Editing a minibinder against a GyrI-like protein

The target, a GyrI-like domain-containing protein from Bacteroidota: MDIIEFKEDIPAFYVEAEGFPSGVKEAHDKLHSLLSGDEDRPYYGISHNTEDRGIVYRAAAREMFPGEAQSLGCKGFLVAKGSYLAETLHHWRKEEGIIALTFQKLLHHPSIDPNGYCLEIYHPTGYVQCMVKLDDELLKIKSRI

The starting design, a 69-residue minibinder: SERAELARRAEELSRRIRRYLREAKTREEKLEAWRLIFLLIGAGYGDREFVERAERELEEAIRRREAAQ

Predicted structure:
Amino acid sequence: MDIIEFKEDIPAFYVEAEGFPSGVKEAHDKLHSLLSGDEDRPYYGISHNTEDRGIVYRAAAREMFPGEAQSLGCKGFLVAKGSYLAETLHHWRKEEGIIALTFQKLLHHPSIDPNGYCLEIYHPTGYVQCMVKLDDELLKIKSRI
Amino acid sequence: SERAELARRAEELSRRIRRYLREAKTREEKLEAWRLIFLLIGAGYGDREFVERAERELEEAIRRREAAQ
Repeated sequence: MDIIEFKEDIPAFYVEAEGFPSGVKEAHDKLHSLLSGDEDRPYYGISHNTEDRGIVYRAAAREMFPGEAQSLGCKGFLVAKGSYLAETLHHWRKEEGIIALTFQKLLHHPSIDPNGYCLEIYHPTGYVQCMVKLDDELLKIKSRI
Repeated sequence: SERAELARRAEELSRRIRRYLREAKTREEKLEAWRLIFLLIGAGYGDREFVERAERELEEAIRRREAAQ
């Protein structure tokens, strides 16, 4: 596992799942359908805690050109620049629950932002990056030792 | 059946973990709730290990909250 920094916000657009985890597959299916099964771009899973709805999940895709989200009738989202704790999984489809176990492990890091999100990046080449947003201020404090 | 039993336990865990999250006030409690959610996802695949881990960790989290009050 490594700390990765995004230097710029990454524009994306999404379909919000109707429930979590039960609505995740349907949200991704709808997103893929809107994109006519485009397999040449990164797809994302974004999940975060809420006080009143539990976990909210968004199936998202990288916006590849300006106006794409609007043309599809989708809401936009920026994957925030900054620090993420990341783990790469190459054979994730063969191991049920490996993504969930990976996030459970990553969420033990001392600099996790509890108000941040978990990010799954499904690359066109078939691997997934499991990433958790770090609190950049806490990360600076702990790194001064 | 084992699968049906594990599914019922996972549903009960889902309700209990959501309640724990709603009541979370501290940074550590929020992170515990988050970690429990991912164990719950694993339990949804019918894996006994995930169900049993989630049950144990939820009980420990509740005990830690009660001890701090």

The site combined a target helix running through Ala100 to His108, the following loop around Pro114, nearby strands, and a loop bearing Phe20 and Pro21. The binder laid its second helix across this surface, with the first and third helices on its flanks. All structures and outcomes here were computed, and none was tested in the laboratory. Each candidate was built on the current lead, initially the starting design, and compared with it.

With R22Y and L31N, predicted binding was greatly reduced. Binder Arg22 had only grazed target Glu51, while Leu31, in the second helix, had rested on target Ile112 and Pro114. The candidate could not be placed reliably on the target. A polar amide may suit that nonpolar patch poorly, though the edits were not tested separately.

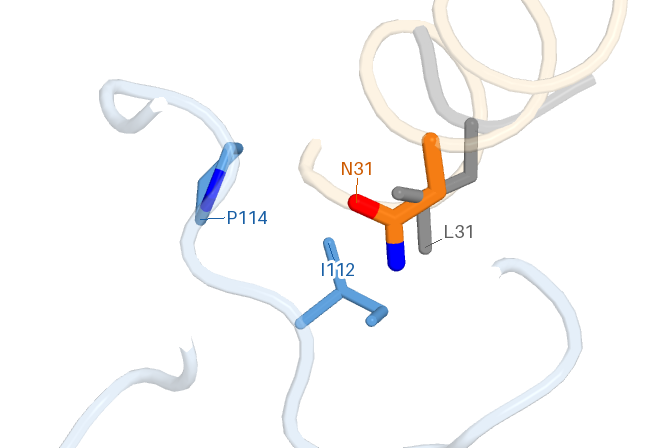
L31N beside target Ile112 and Pro114, with the old side chain gray, the new one orange and target residues blue. The close-ups each come from a single predicted structure, whose polar contacts are dashed; a bond that most other predictions lack is treated as absent in the text.

R35S, I41F and R53Q together came out behind in the prediction. Binder Arg35 had lain against target Leu107 and His108, hydrogen bonding to the Leu107 backbone, and Ile41 had met target Phe20, Pro21 and Ala100. Binder Arg53 was peripheral. No dependable complex emerged, so lost reach at 35 and crowding at 41 remained only possibilities.

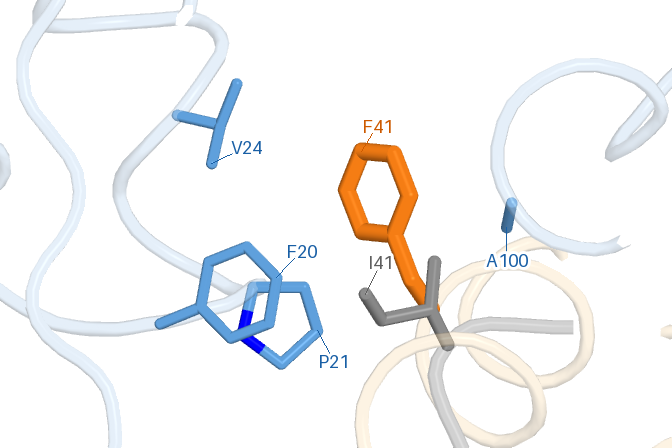
I41F with target Phe20, Pro21, Val24 and Ala100.

Predicted affinity fell with R22V and F38L, and the binding position became uncertain. Unlike the marginal Arg22, binder Phe38 had sat centrally, among target Ala100, Phe103, Gln104, Leu107 and Cys118. Leucine is hydrophobic too, but probably filled that space less fully than the ring.

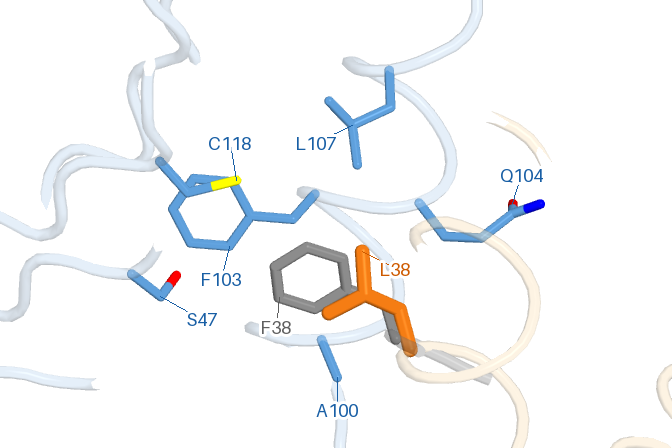
F38L with target Ala100, Phe103, Gln104, Leu107 and Cys118.

For I41R and Y45F, the predicted effect was positive. Binder Arg41 gave up target Ala100 but kept Phe20 and Pro21, adding a salt bridge to Glu120 and a hydrogen bond to Tyr122. Arginine can pack with its stem while its charged tip reaches polar partners. In the binder's adjoining loop, residue 45 moved from target Glu96 to Ser22. Either edit could have been responsible, and both entered the current lead.

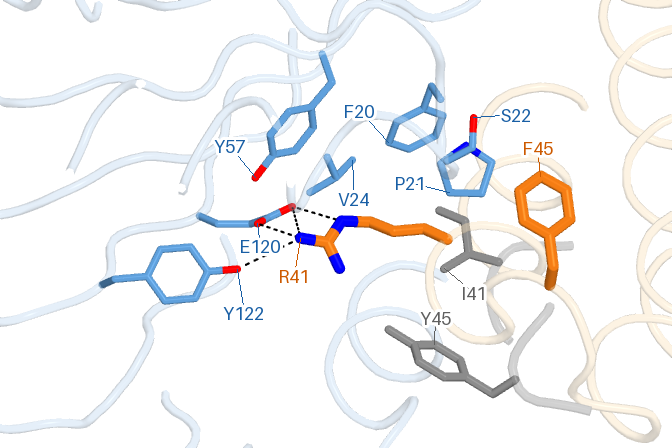
I41R and Y45F with target Phe20, Pro21, Ser22, Glu120 and Tyr122.

L21I, R22A and G42S came out far behind in the prediction, with no trustworthy placement. Leu21, in the binder's first helix, had touched target Asn49, Gly54 and Ile55, whereas Arg22 and Gly42 scarcely reached the target. Isoleucine's branch near the backbone may have spoiled the fit, or serine may have needed room that glycine did not.

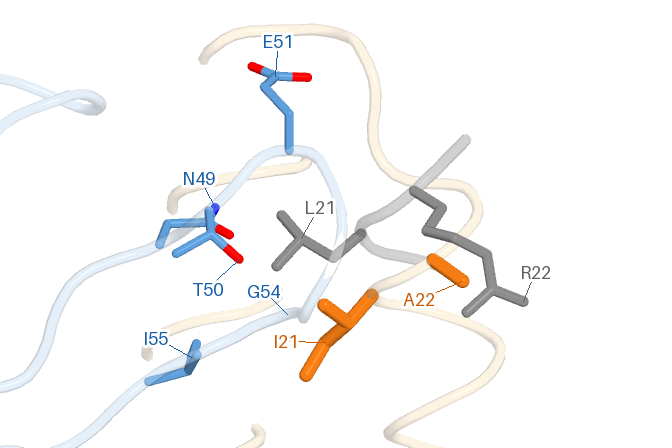
L21I and R22A with target Asn49, Glu51, Gly54 and Ile55.

The pair S14M and L39N sharply lowered predicted affinity. Binder Ser14 had merely brushed target Phe20, and Leu39 had leaned on target Gln104. The modelled complex was too uncertain to show new contacts. Asparagine offers less nonpolar surface than leucine and favors helices less, either of which could have mattered.

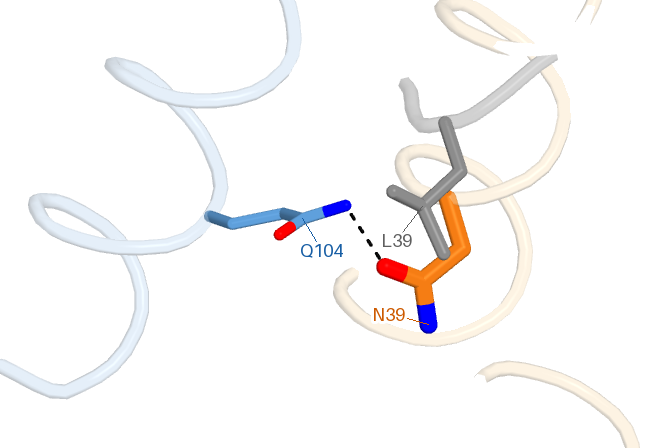
L39N beside target Gln104.

Predicted binding was reduced by L31V and I37F. Binder Val31 kept target Ile112 and met Leu107, but no longer reached Pro114. In the same helix, Phe37 retained target Ile55 while losing Phe20, and binder Leu21 also slipped off target Gly54 and Ile55. Both replacements were hydrophobic, suggesting that shape mattered as well.

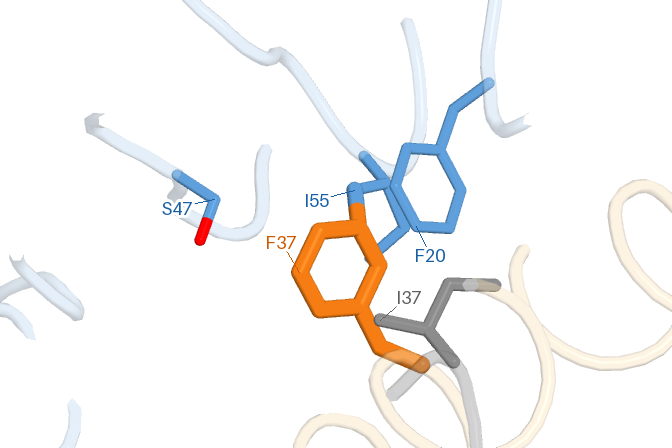
I37F with target Phe20, Ser47 and Ile55.

L40V and F50S had a strongly negative predicted effect. Shortening binder residue 40 left it barely in reach of target Pro21. Phe50, in the binder's third helix, had covered target Gly97 and Leu101, where serine made no lasting contact. Nonpolar packing was thus stripped from separate places, a likely reason for the drop.

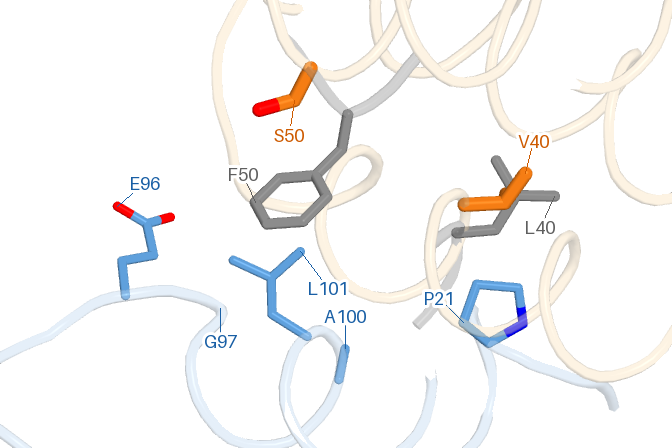
F50S and L40V with target Pro21, Gly97 and Leu101.

With L39N and R41M, predicted affinity fell steeply. Binder Asn39 traded packing on target Gln104 for a hydrogen bond to it. Met41 kept target Phe20 but lost Pro21, Glu120 and Tyr122. This was another large setback involving L39N, which suggested that the hydrogen bond was a poor substitute for leucine, although the edit was never tried alone.

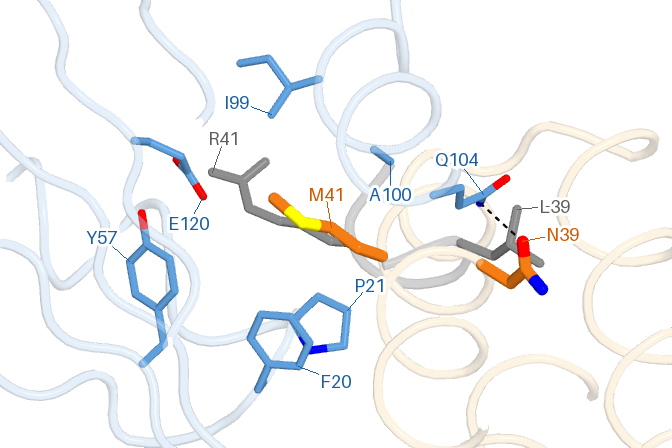
R41M and L39N with target Phe20, Pro21, Gln104 and Glu120.

R18G and L21E, both in the binder's first helix, came out behind in the prediction. Arg18 had been only loosely near target Arg53 and Gly54, and glycine stayed marginal. Glu21 hydrogen bonded to target Asn49 but let go of Gly54 and Ile55. Lost packing, or glycine's tendency to loosen helices, may have outweighed the new bonds, including one from binder Glu11 to target Ser22.

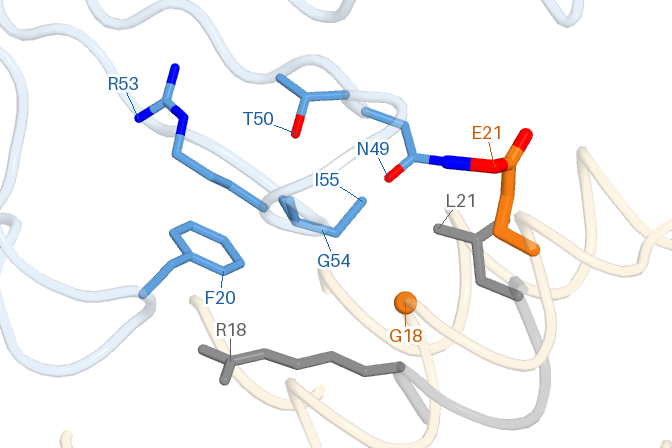
L21E and R18G with target Asn49, Arg53, Gly54 and Ile55.

The predicted effect of R27T, L39Y and G42K was heavily negative, and no reliable arrangement was found. Arg27, early in the binder's second helix, had hydrogen bonded to the backbone of target Pro110 and Ile112 and rested on Pro114. Threonine was probably too short for this, and the bulkier binder residues 39 and 42 may have crowded the target's helix.

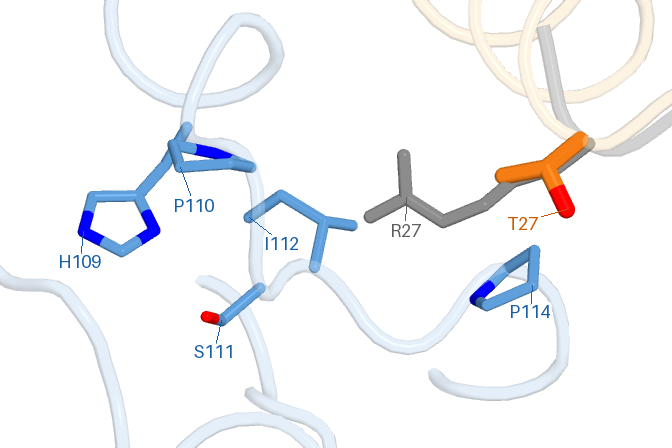
R27T beside the target loop containing Pro110, Ile112 and Pro114.

S14M, R41L and G46V greatly improved predicted binding. Binder Leu41 packed on target Phe20 and Pro21 without arginine's polar links, while Met14 and the loop residue Val46 had no persistent target contact. Binder Phe38 regained target Ala100 and Gln104, and Arg18 hydrogen bonded to the backbone of target Phe20, although Trp34 lost target Leu107 and Tyr117. The binder may have seated better, but no single edit could be credited. All three were carried forward, showing that the salt bridge was dispensable in this combination.

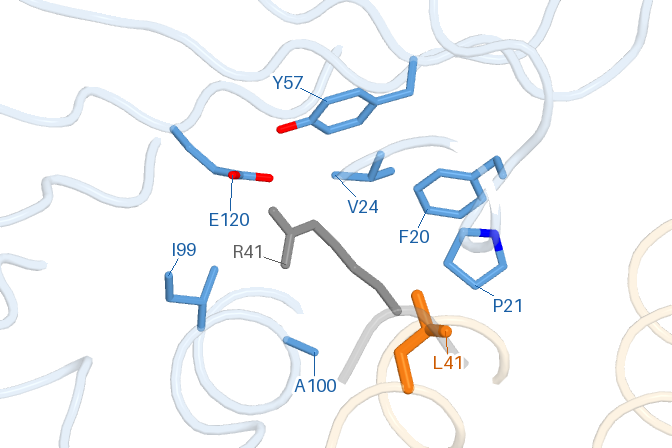
R41L with target Phe20, Pro21, Ala100 and Glu120.

Predicted affinity dropped with R18L and R27K. Binder Leu18 still touched target Ile55, but its side chain could not hydrogen bond to the Phe20 backbone. Binder Lys27 kept target Pro110 and Pro114 while losing the Ile112 hydrogen bond and contact with Leu138. Arginine's broad tip can bridge backbone carbonyls, so preserving charge alone may have been insufficient.

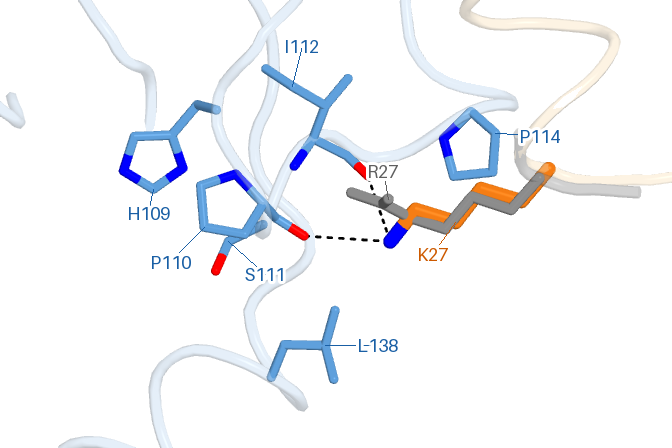
R27K with target Pro110, Ile112, Pro114 and Leu138.

R35I and A43G came out ahead in the prediction and joined the current lead. Binder Ile35 surrendered the hydrogen bond to target Leu107 but packed on Gln104 as well as Leu107 and His108. A compact hydrophobic side chain plausibly suited this helical face. Binder loop residue 43 had no steady contact before or after, though glycine could have eased the turn.

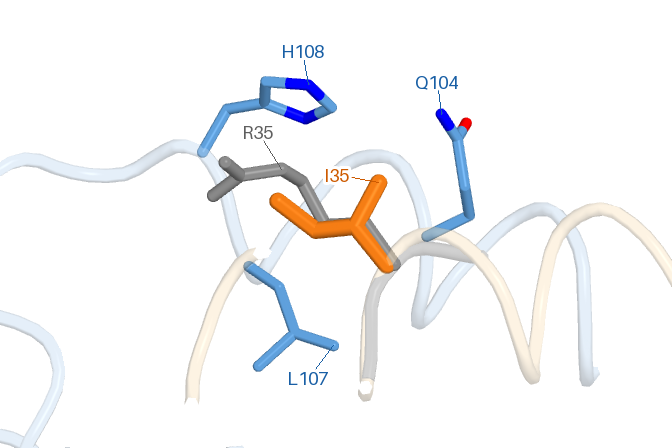
R35I with target Gln104, Leu107 and His108.

K30Y and L31A reduced predicted binding severely, leaving the complex poorly defined. Binder Lys30 had lain on target Pro114 and hydrogen bonded to Asn115, while Leu31 covered Ile112 and Pro114. Like asparagine and valine before it, alanine is shorter than leucine, so this loop may need leucine's reach.

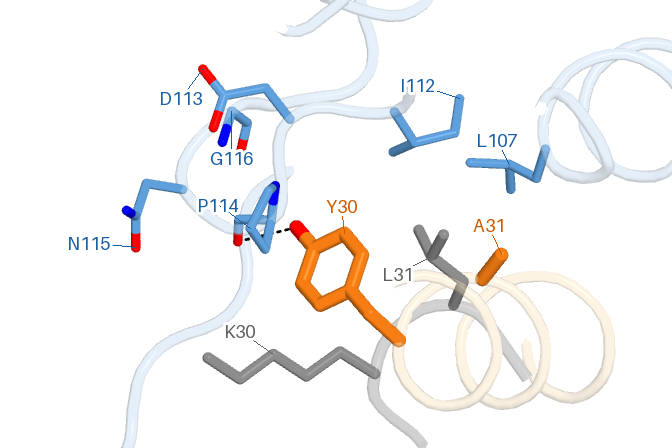
K30Y and L31A with target Ile112, Pro114 and Asn115.

R27K and R53W fell far behind in the prediction, without a credible docking position. Binder Arg27, which had gripped the target's backbone at Pro110 and Ile112, was again replaced, and tryptophan added bulk where Arg53 had hardly touched target Gln104. The contacts did not explain why this loss exceeded the earlier one with Lys27.

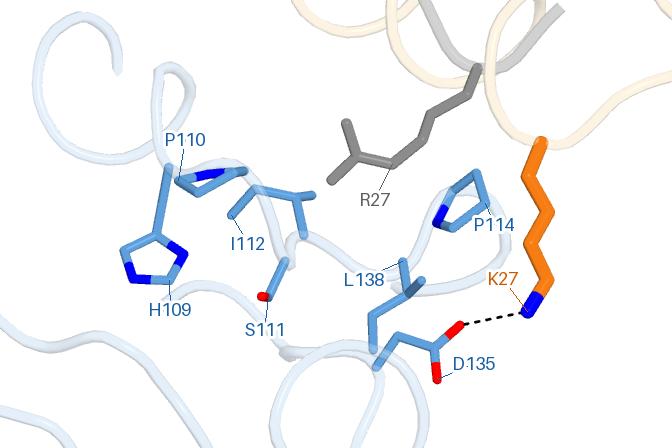
R27K beside target Pro110, Ser111, Ile112 and Pro114.

The best design overall was the candidate that added R35I and A43G. It differed from the start by S14M, R35I, I41L, A43G, Y45F and G46V, and its predicted binding was much improved, with a confidently modelled interface.

Its sequence: SERAELARRAEELMRRIRRYLREAKTREEKLEAWILIFLLLGGGFVDREFVERAERELEEAIRRREAAQ

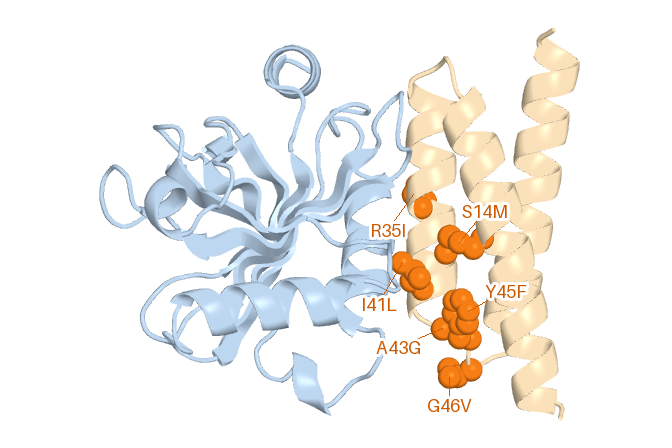
The final complex, with the target pale blue, the binder pale orange and side chains that differ from the start as orange spheres.

The predictions favored a well-fitted hydrophobic face on the binder's second helix: Leu31 on target Ile112 and Pro114, Ile35 along target Gln104 to His108, Phe38 among target Ala100, Phe103, Leu107 and Cys118, and Leu41 on target Phe20 and Pro21. Binder Trp34, never edited, ended against target Ser47 to Asn49 and Ile55. On the flanks, the favored designs kept Leu21 on target Asn49 and Ile55, and Phe50 on target Leu101. Long, basic binder side chains supplied the hydrogen bonds, with Arg18 and Arg27 reaching the target's backbone and Lys30 reaching its Asn115.

Because edits came in groups, each preference remained an inference. The predictions argued against shrinking binder residues 31, 38, 40 or 50, replacing Leu21, Leu39 or Arg27, adding bulk at 37 or 42, and trading snug nonpolar packing for an isolated hydrogen bond.